Client: The target is the monooxygenase YdhR: MKQLLVFEFPSTGPFGPEAEAAYADLADDIAGQEGLVWKVWTEDPQREVAGGVYLFADEASARAYVEKHTARLAGFGITDITATAYEVNEGLSRVDHALLER

The starting design is a 70-residue minibinder: SINLPPAENKEFIRKLKELMRKLAEYIGYLFKELGKAGGAEKARITRMLAEALRAYKMAYRMLKEAEAQQ

Where do they meet?

Consultant: Every structure and binding verdict here is computed, not measured. Two binder helices cover a hydrophobic patch around target Phe76, Tyr23 and Pro14, bordered by the target's acidic Glu18, Asp25 and Glu48. Binder residues 31, 34, 46, 49, 50 and 53 surround Phe76, while binder Tyr60, Arg61 and Lys64 engage Glu48.

Client: Is Lys32Ala+Leu34Ile in the binder likely to harm binding?

Consultant: Yes, it is predicted to be very harmful. In the first helix, Lys32 hydrogen-bonds through its backbone to target Asp25, and Leu34 rests against target Phe76. The variant has no reliable docked structure, so neither change can be singled out. The starting design stays.

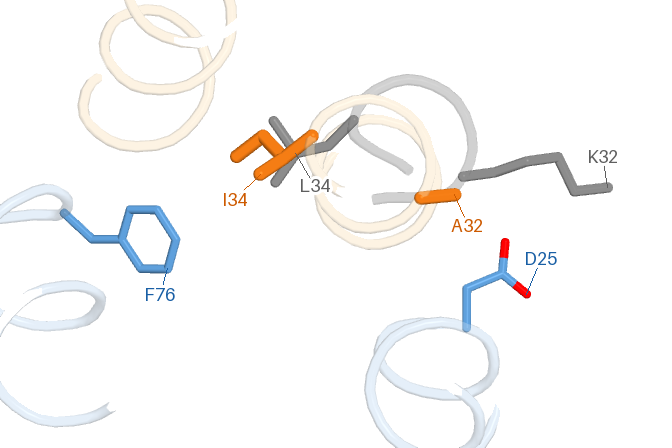
Lys32Ala+Leu34Ile near target Asp25 and Phe76, with old side chains gray, new ones orange and target residues blue. Dashes in these pictures mark polar contacts in a single prediction; a bond that most other predictions lack is treated as absent in the text.

Client: Is Thr46Met+Tyr56Arg an upgrade or a downgrade?

Consultant: A large predicted downgrade. In the second helix, Thr46 touches target Gly75 and Phe76, while Tyr56 covers target Gly13 and Pro14 and hydrogen-bonds to Glu18. Arginine may replace that ring poorly, or methionine may crowd the site, but no dependable pose emerges to tell.

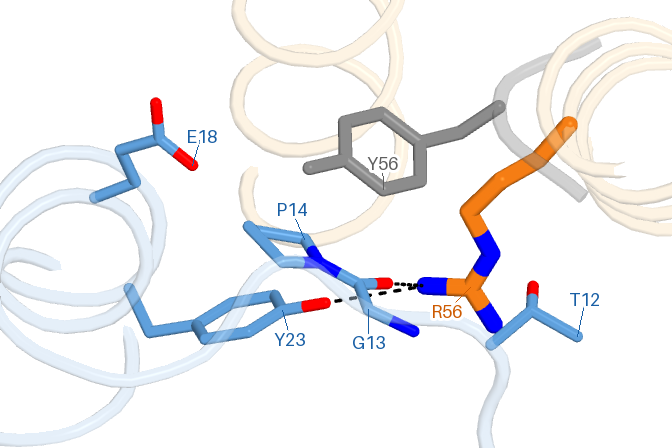
Tyr56Arg beside target Gly13, Pro14 and Glu18.

Client: How does Met20Lys+Leu49Ala affect the bound state?

Consultant: It is greatly stabilised in the prediction, making this the best design so far. Met20, in the first helix, only grazes target Glu18, whereas lysine forms a salt bridge with it. Ala49 touches target Phe76, as leucine does. Binder Lys32 also gains a salt bridge to target Asp25, and binder Tyr56 settles against Glu18. Charge pairing plausibly helps, though the two changes share the credit.

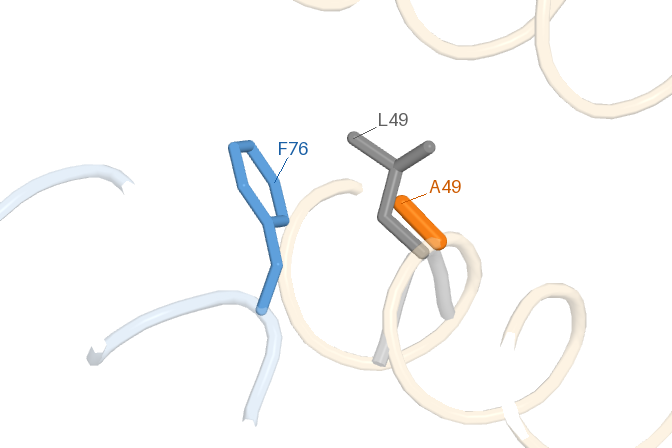
Leu49Ala beside target Phe76.

Client: Imagine the best design so far with Leu53Ile+Tyr60Asn. How does its affinity compare?

Consultant: Expected affinity is much lower. Leu53 contacts target Phe76, and Tyr60 lies against target Thr12 and Glu48, hydrogen-bonding to the latter. The variant cannot be placed with confidence. Asparagine may be too short to reach, or isoleucine's branching may fit badly.

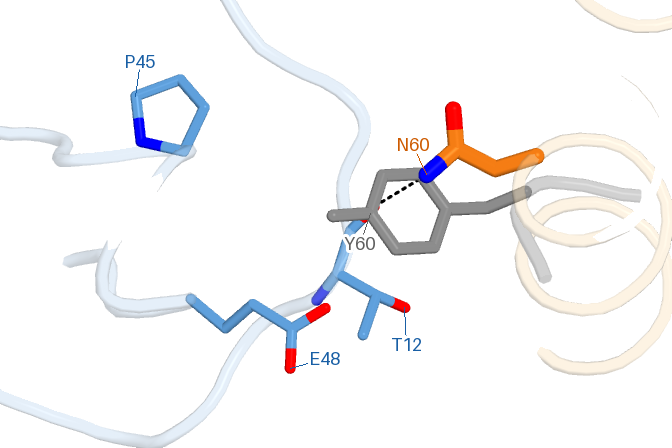
Tyr60Asn near target Thr12, Pro45 and Glu48.

Client: Is Lys20Glu+Phe31Tyr likely to be harmful?

Consultant: Yes, severely, by the prediction, and no trustworthy complex results. Glutamate would put a negative charge beside target Glu18, in place of the salt bridge. Tyrosine would add a hydroxyl where Phe31 nestles among target Tyr23, Leu26 and Phe76. Either could be responsible.

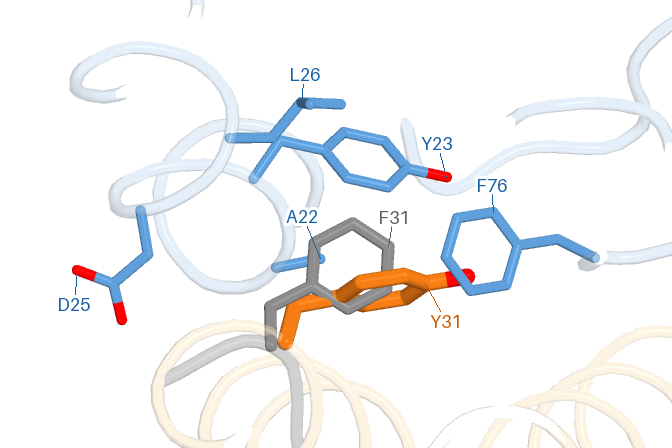
Phe31Tyr laid onto the earlier design's pose, near target Tyr23, Leu26 and Phe76.

Client: Is Phe31Asn+Met58Ile a step up or down?

Consultant: A predicted step up, and both changes carry forward. Position 31 trades its hydrophobic contacts for a hydrogen bond to the backbone of target Ala22, a job that suits asparagine's amide. Residue 58 has no consistent target contact in either form, so Asn31 is the likelier contributor.

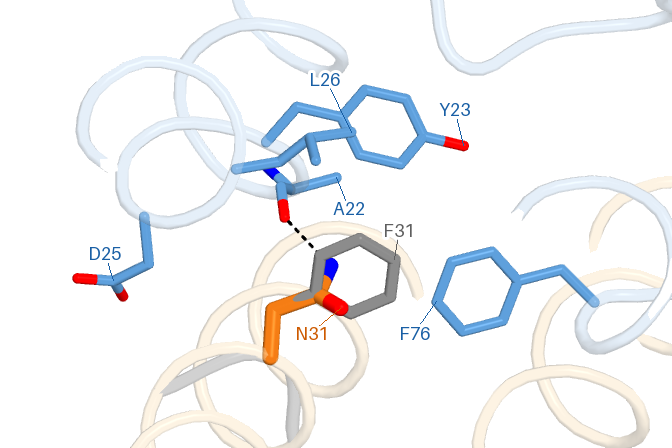
Phe31Asn among target Ala22, Tyr23, Leu26 and Phe76.

Client: What does Gly28Ser+Thr46Asp do to the bound state?

Consultant: It is strongly destabilised in the modelling, with no convincing pose left. Gly28 skims target Ala21, Ala22 and Asp25, where even serine may lack room. Aspartate at 46 would bring a charge against target Gly75 and Phe76, which could also be costly.

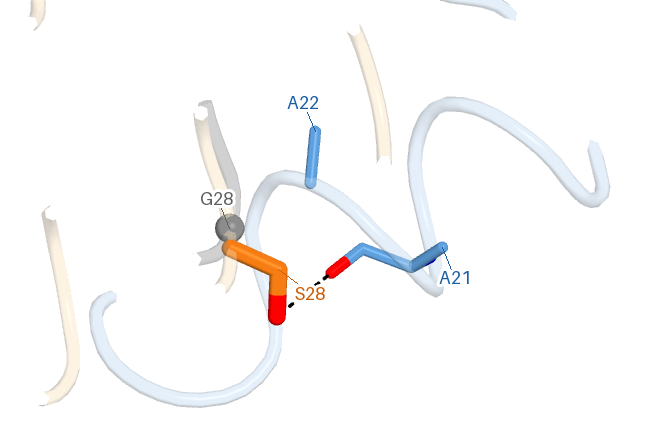
Gly28Ser facing target Ala21 and Ala22.

Client: Suppose the best design so far takes Lys20Met+Asn31Phe. What happens to affinity?

Consultant: Computed affinity is much lower. Both positions return to their starting residues: Met20 merely brushes target Glu18, and Phe31 meets target Tyr23 and Phe76 but loses the hydrogen bond to Ala22. The regained packing apparently cannot repay the loss of two polar links.

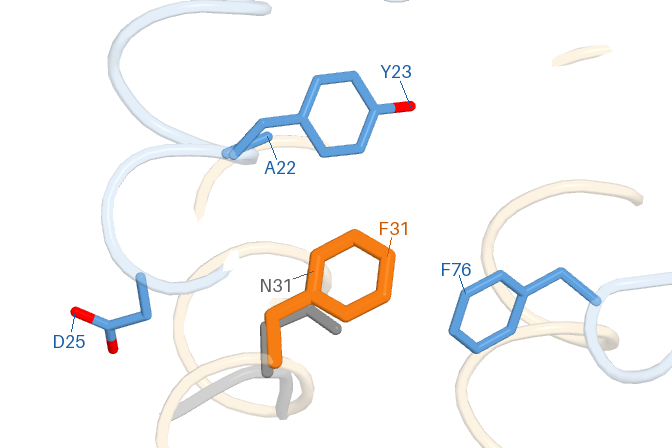
Asn31Phe near target Ala22, Tyr23 and Phe76.

Client: Would Lys20Val+Ile27Val hurt binding?

Consultant: Yes, the predicted loss is large. Valine at 20 cannot form the salt bridge to target Glu18, and valine at 27 shortens a side chain that leans on target Ala22. Without a credible bound structure, their shares of the loss are unclear.

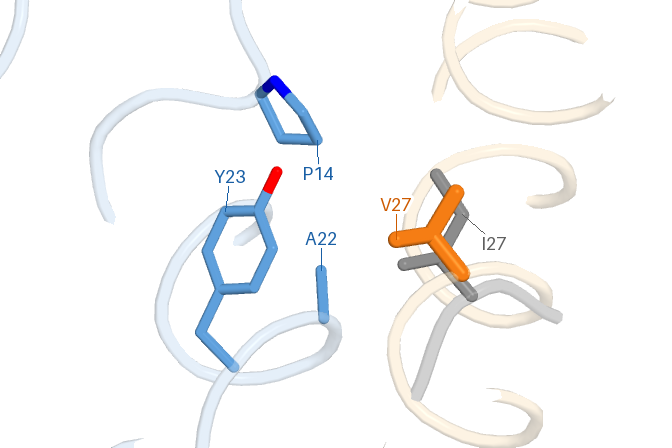
Ile27Val laid onto the earlier design's pose, near target Pro14, Ala22 and Tyr23.

Client: Is Asn31Phe+Leu53Phe an upgrade or a downgrade?

Consultant: Neither; it is a predicted sideways move and is not kept. Phe31 again swaps the bond to target Ala22 for contact with Tyr23 and Phe76. Phe53 retains leucine's contact with target Phe76 and also reaches Pro14 and Tyr23. That wider coverage may offset losing Asn31.

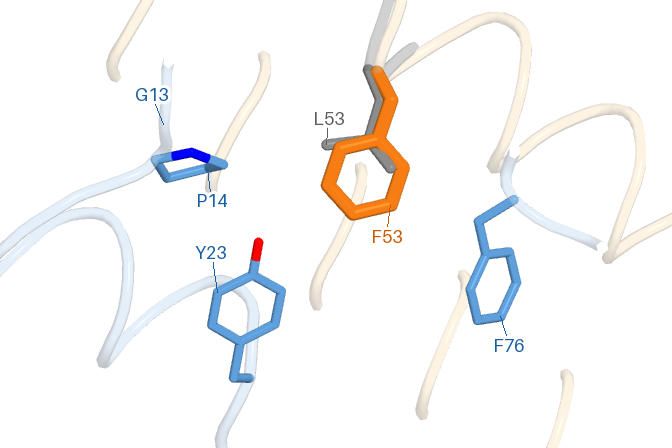
Leu53Phe among target Gly13, Pro14, Tyr23 and Phe76.

Client: How would you characterise the impact of Ala55Met+Ile58Met?

Consultant: The modelled bound state is about as stable, so the best design so far stands. Neither second-helix position holds a steady target contact before or after, although binder Leu53 shifts from target Phe76 to Ile78. Restoring Met58 without apparent cost supports Asn31 as the source of the earlier gain.

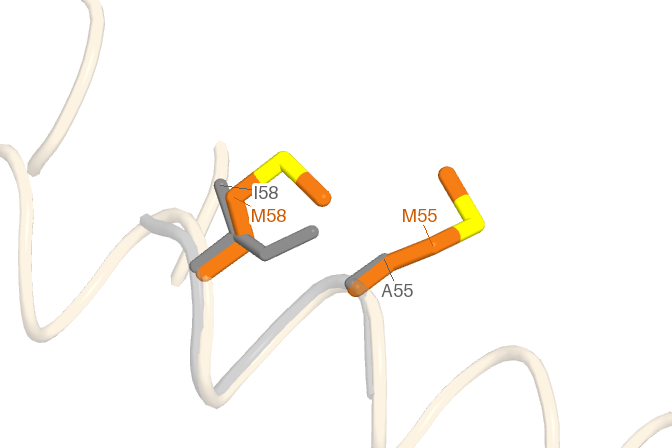
Ala55Met+Ile58Met, with no target residue close enough to draw.

Client: Picture a version differing only by Ile2Leu+Lys15Met. How does its affinity compare?

Consultant: Predicted affinity is roughly unchanged, and the changes are dropped. Position 2 is in a loop and 15 in the first helix. Neither engages the target consistently with either side chain, which probably explains the indifference.

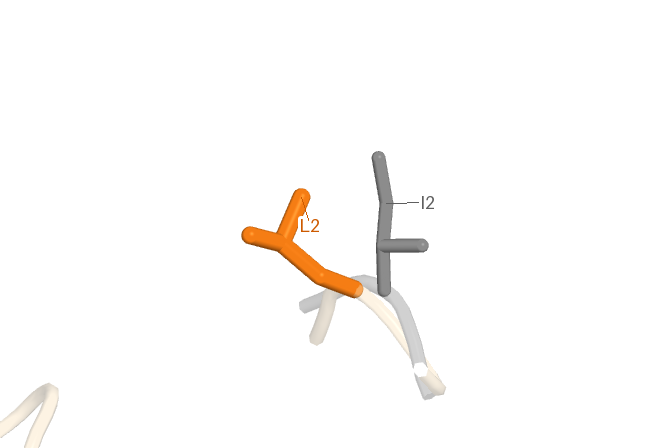
Ile2Leu, with no target residue near enough to show.

Client: Is Gly28Phe likely to be harmful?

Consultant: Yes, the expected harm is large, and no reliable pose remains. Glycine lets the first helix pass close to target Ala21, Ala22 and Asp25. A bulky ring probably cannot fit there. Tight space would also be consistent with the Ser28 variant, though that one carries a second change.

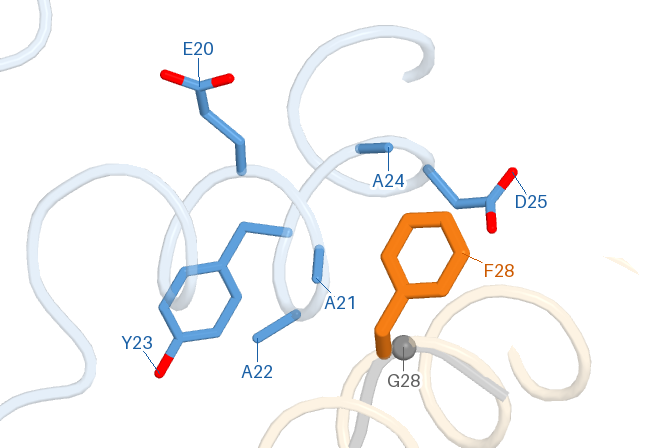
Gly28Phe laid onto the earlier design's pose, by target Ala21, Ala22 and Asp25.

Client: Does Thr46Lys+Leu53Phe move binding up or down?

Consultant: Far down, in the prediction. Phe53 again reaches target Pro14, Tyr23 and Phe76, but Lys46 gives up threonine's hold on target Gly75 and Phe76. Binder Leu34 and Ala49 also lose Phe76, and binder Lys32 exchanges its salt bridge to target Asp25 for a backbone hydrogen bond. Lys46 is the likelier cause, since Phe53 is tolerated earlier, albeit alongside Phe31.

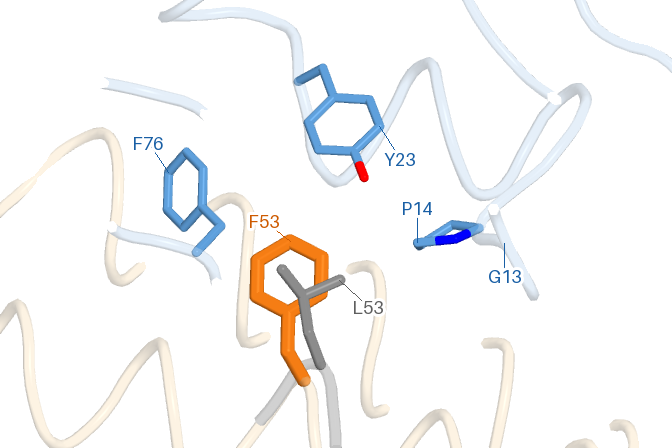
Leu53Phe beside target Pro14, Tyr23 and Phe76.

Client: What is the effect of Tyr56Leu on the bound state?

Consultant: It is predicted to be greatly destabilised. Tyrosine lies across target Gly13, Pro14 and Glu18 and hydrogen-bonds to that glutamate, while the leucine variant finds no dependable placement. Hydrophobicity alone seems insufficient: flat aromatic rings stack well on proline, and leucine offers neither a ring nor a hydroxyl.

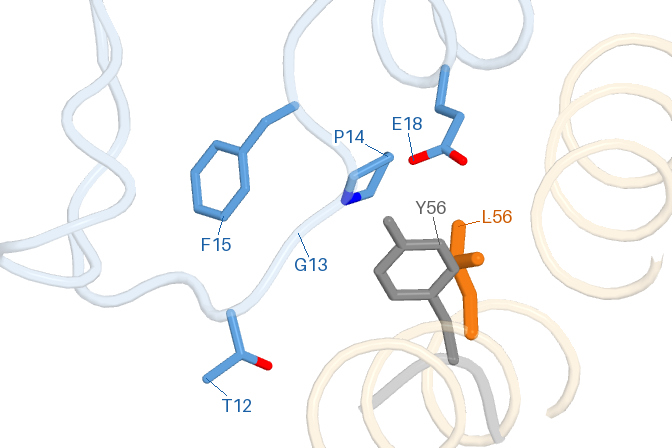
Tyr56Leu by target Gly13, Pro14 and Glu18.

Client: Imagine adding only Ala24Leu+Lys57Arg. Where does affinity land?

Consultant: Much lower, as computed. Ala24 sits against target Pro14 and Glu18, and Lys57 against target Thr12. Leucine may overfill alanine's space, whereas arginine at least preserves the charge, but with paired changes and no trustworthy pose, that is only an inference.

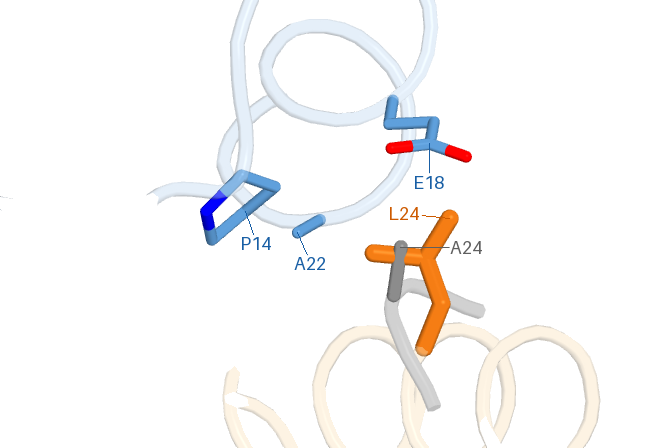
Ala24Leu near target Pro14, Glu18 and Ala22.

Client: Is Ala49Ile likely to harm binding?

Consultant: No, it is predicted to help, and it is kept. Both residues touch target Phe76 from the second helix, and isoleucine probably presents more hydrophobic surface to the ring. This suggests that the gain from Met20Lys+Leu49Ala does not reflect a need for a small residue at 49.

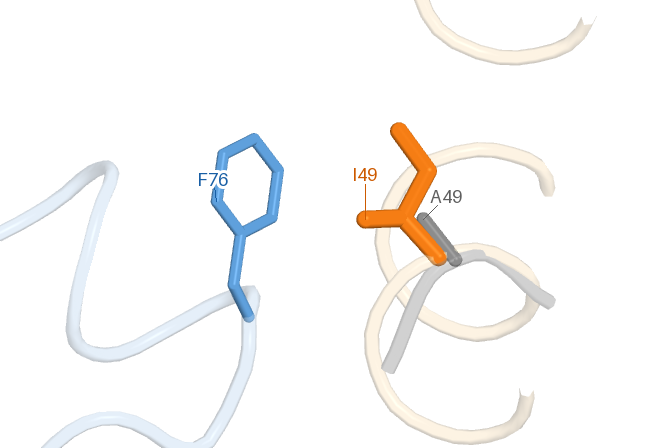
Ala49Ile beside target Phe76.

Client: Which design is best overall?

Consultant: The one carrying Met20Lys+Phe31Asn+Leu49Ile+Met58Ile relative to the start. Its predicted binding is far better, and its interface is modelled with confidence. Its sequence is: SINLPPAENKEFIRKLKELKRKLAEYIGYLNKELGKAGGAEKARITRMIAEALRAYKIAYRMLKEAEAQQ

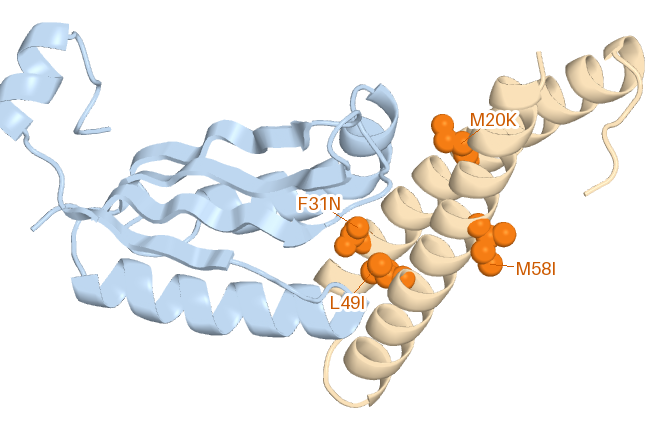
The whole final complex, with the target pale blue, the binder pale orange and side chains that differ from the start as orange spheres.

Client: What does this target want from a binder?

Consultant: The predictions favor a largely hydrophobic cradle for target Phe76, built from binder Leu34, Thr46, Ile49, Ala50 and Leu53, with isoleucine preferred over alanine at 49. Around it, they favor positive binder residues facing the target's acids: Lys20 with Glu18, Lys32 with Asp25, and Arg61 and Lys64 with Glu48, though no variant tests those last two. They also favor tyrosine at 56 over target Pro14, and probably asparagine at 31 to bond with the target backbone. Binder Ile27, Lys57 and Tyr60 complete the modelled interface.

The clearest things to avoid are bulk at Gly28 and replacing Tyr56 with leucine. Paired changes also caution against enlarging Ala24, putting a charge at 46 or giving up Lys20. Binder positions 2, 15, 55 and 58 appear tolerant, with little sign of anything to gain.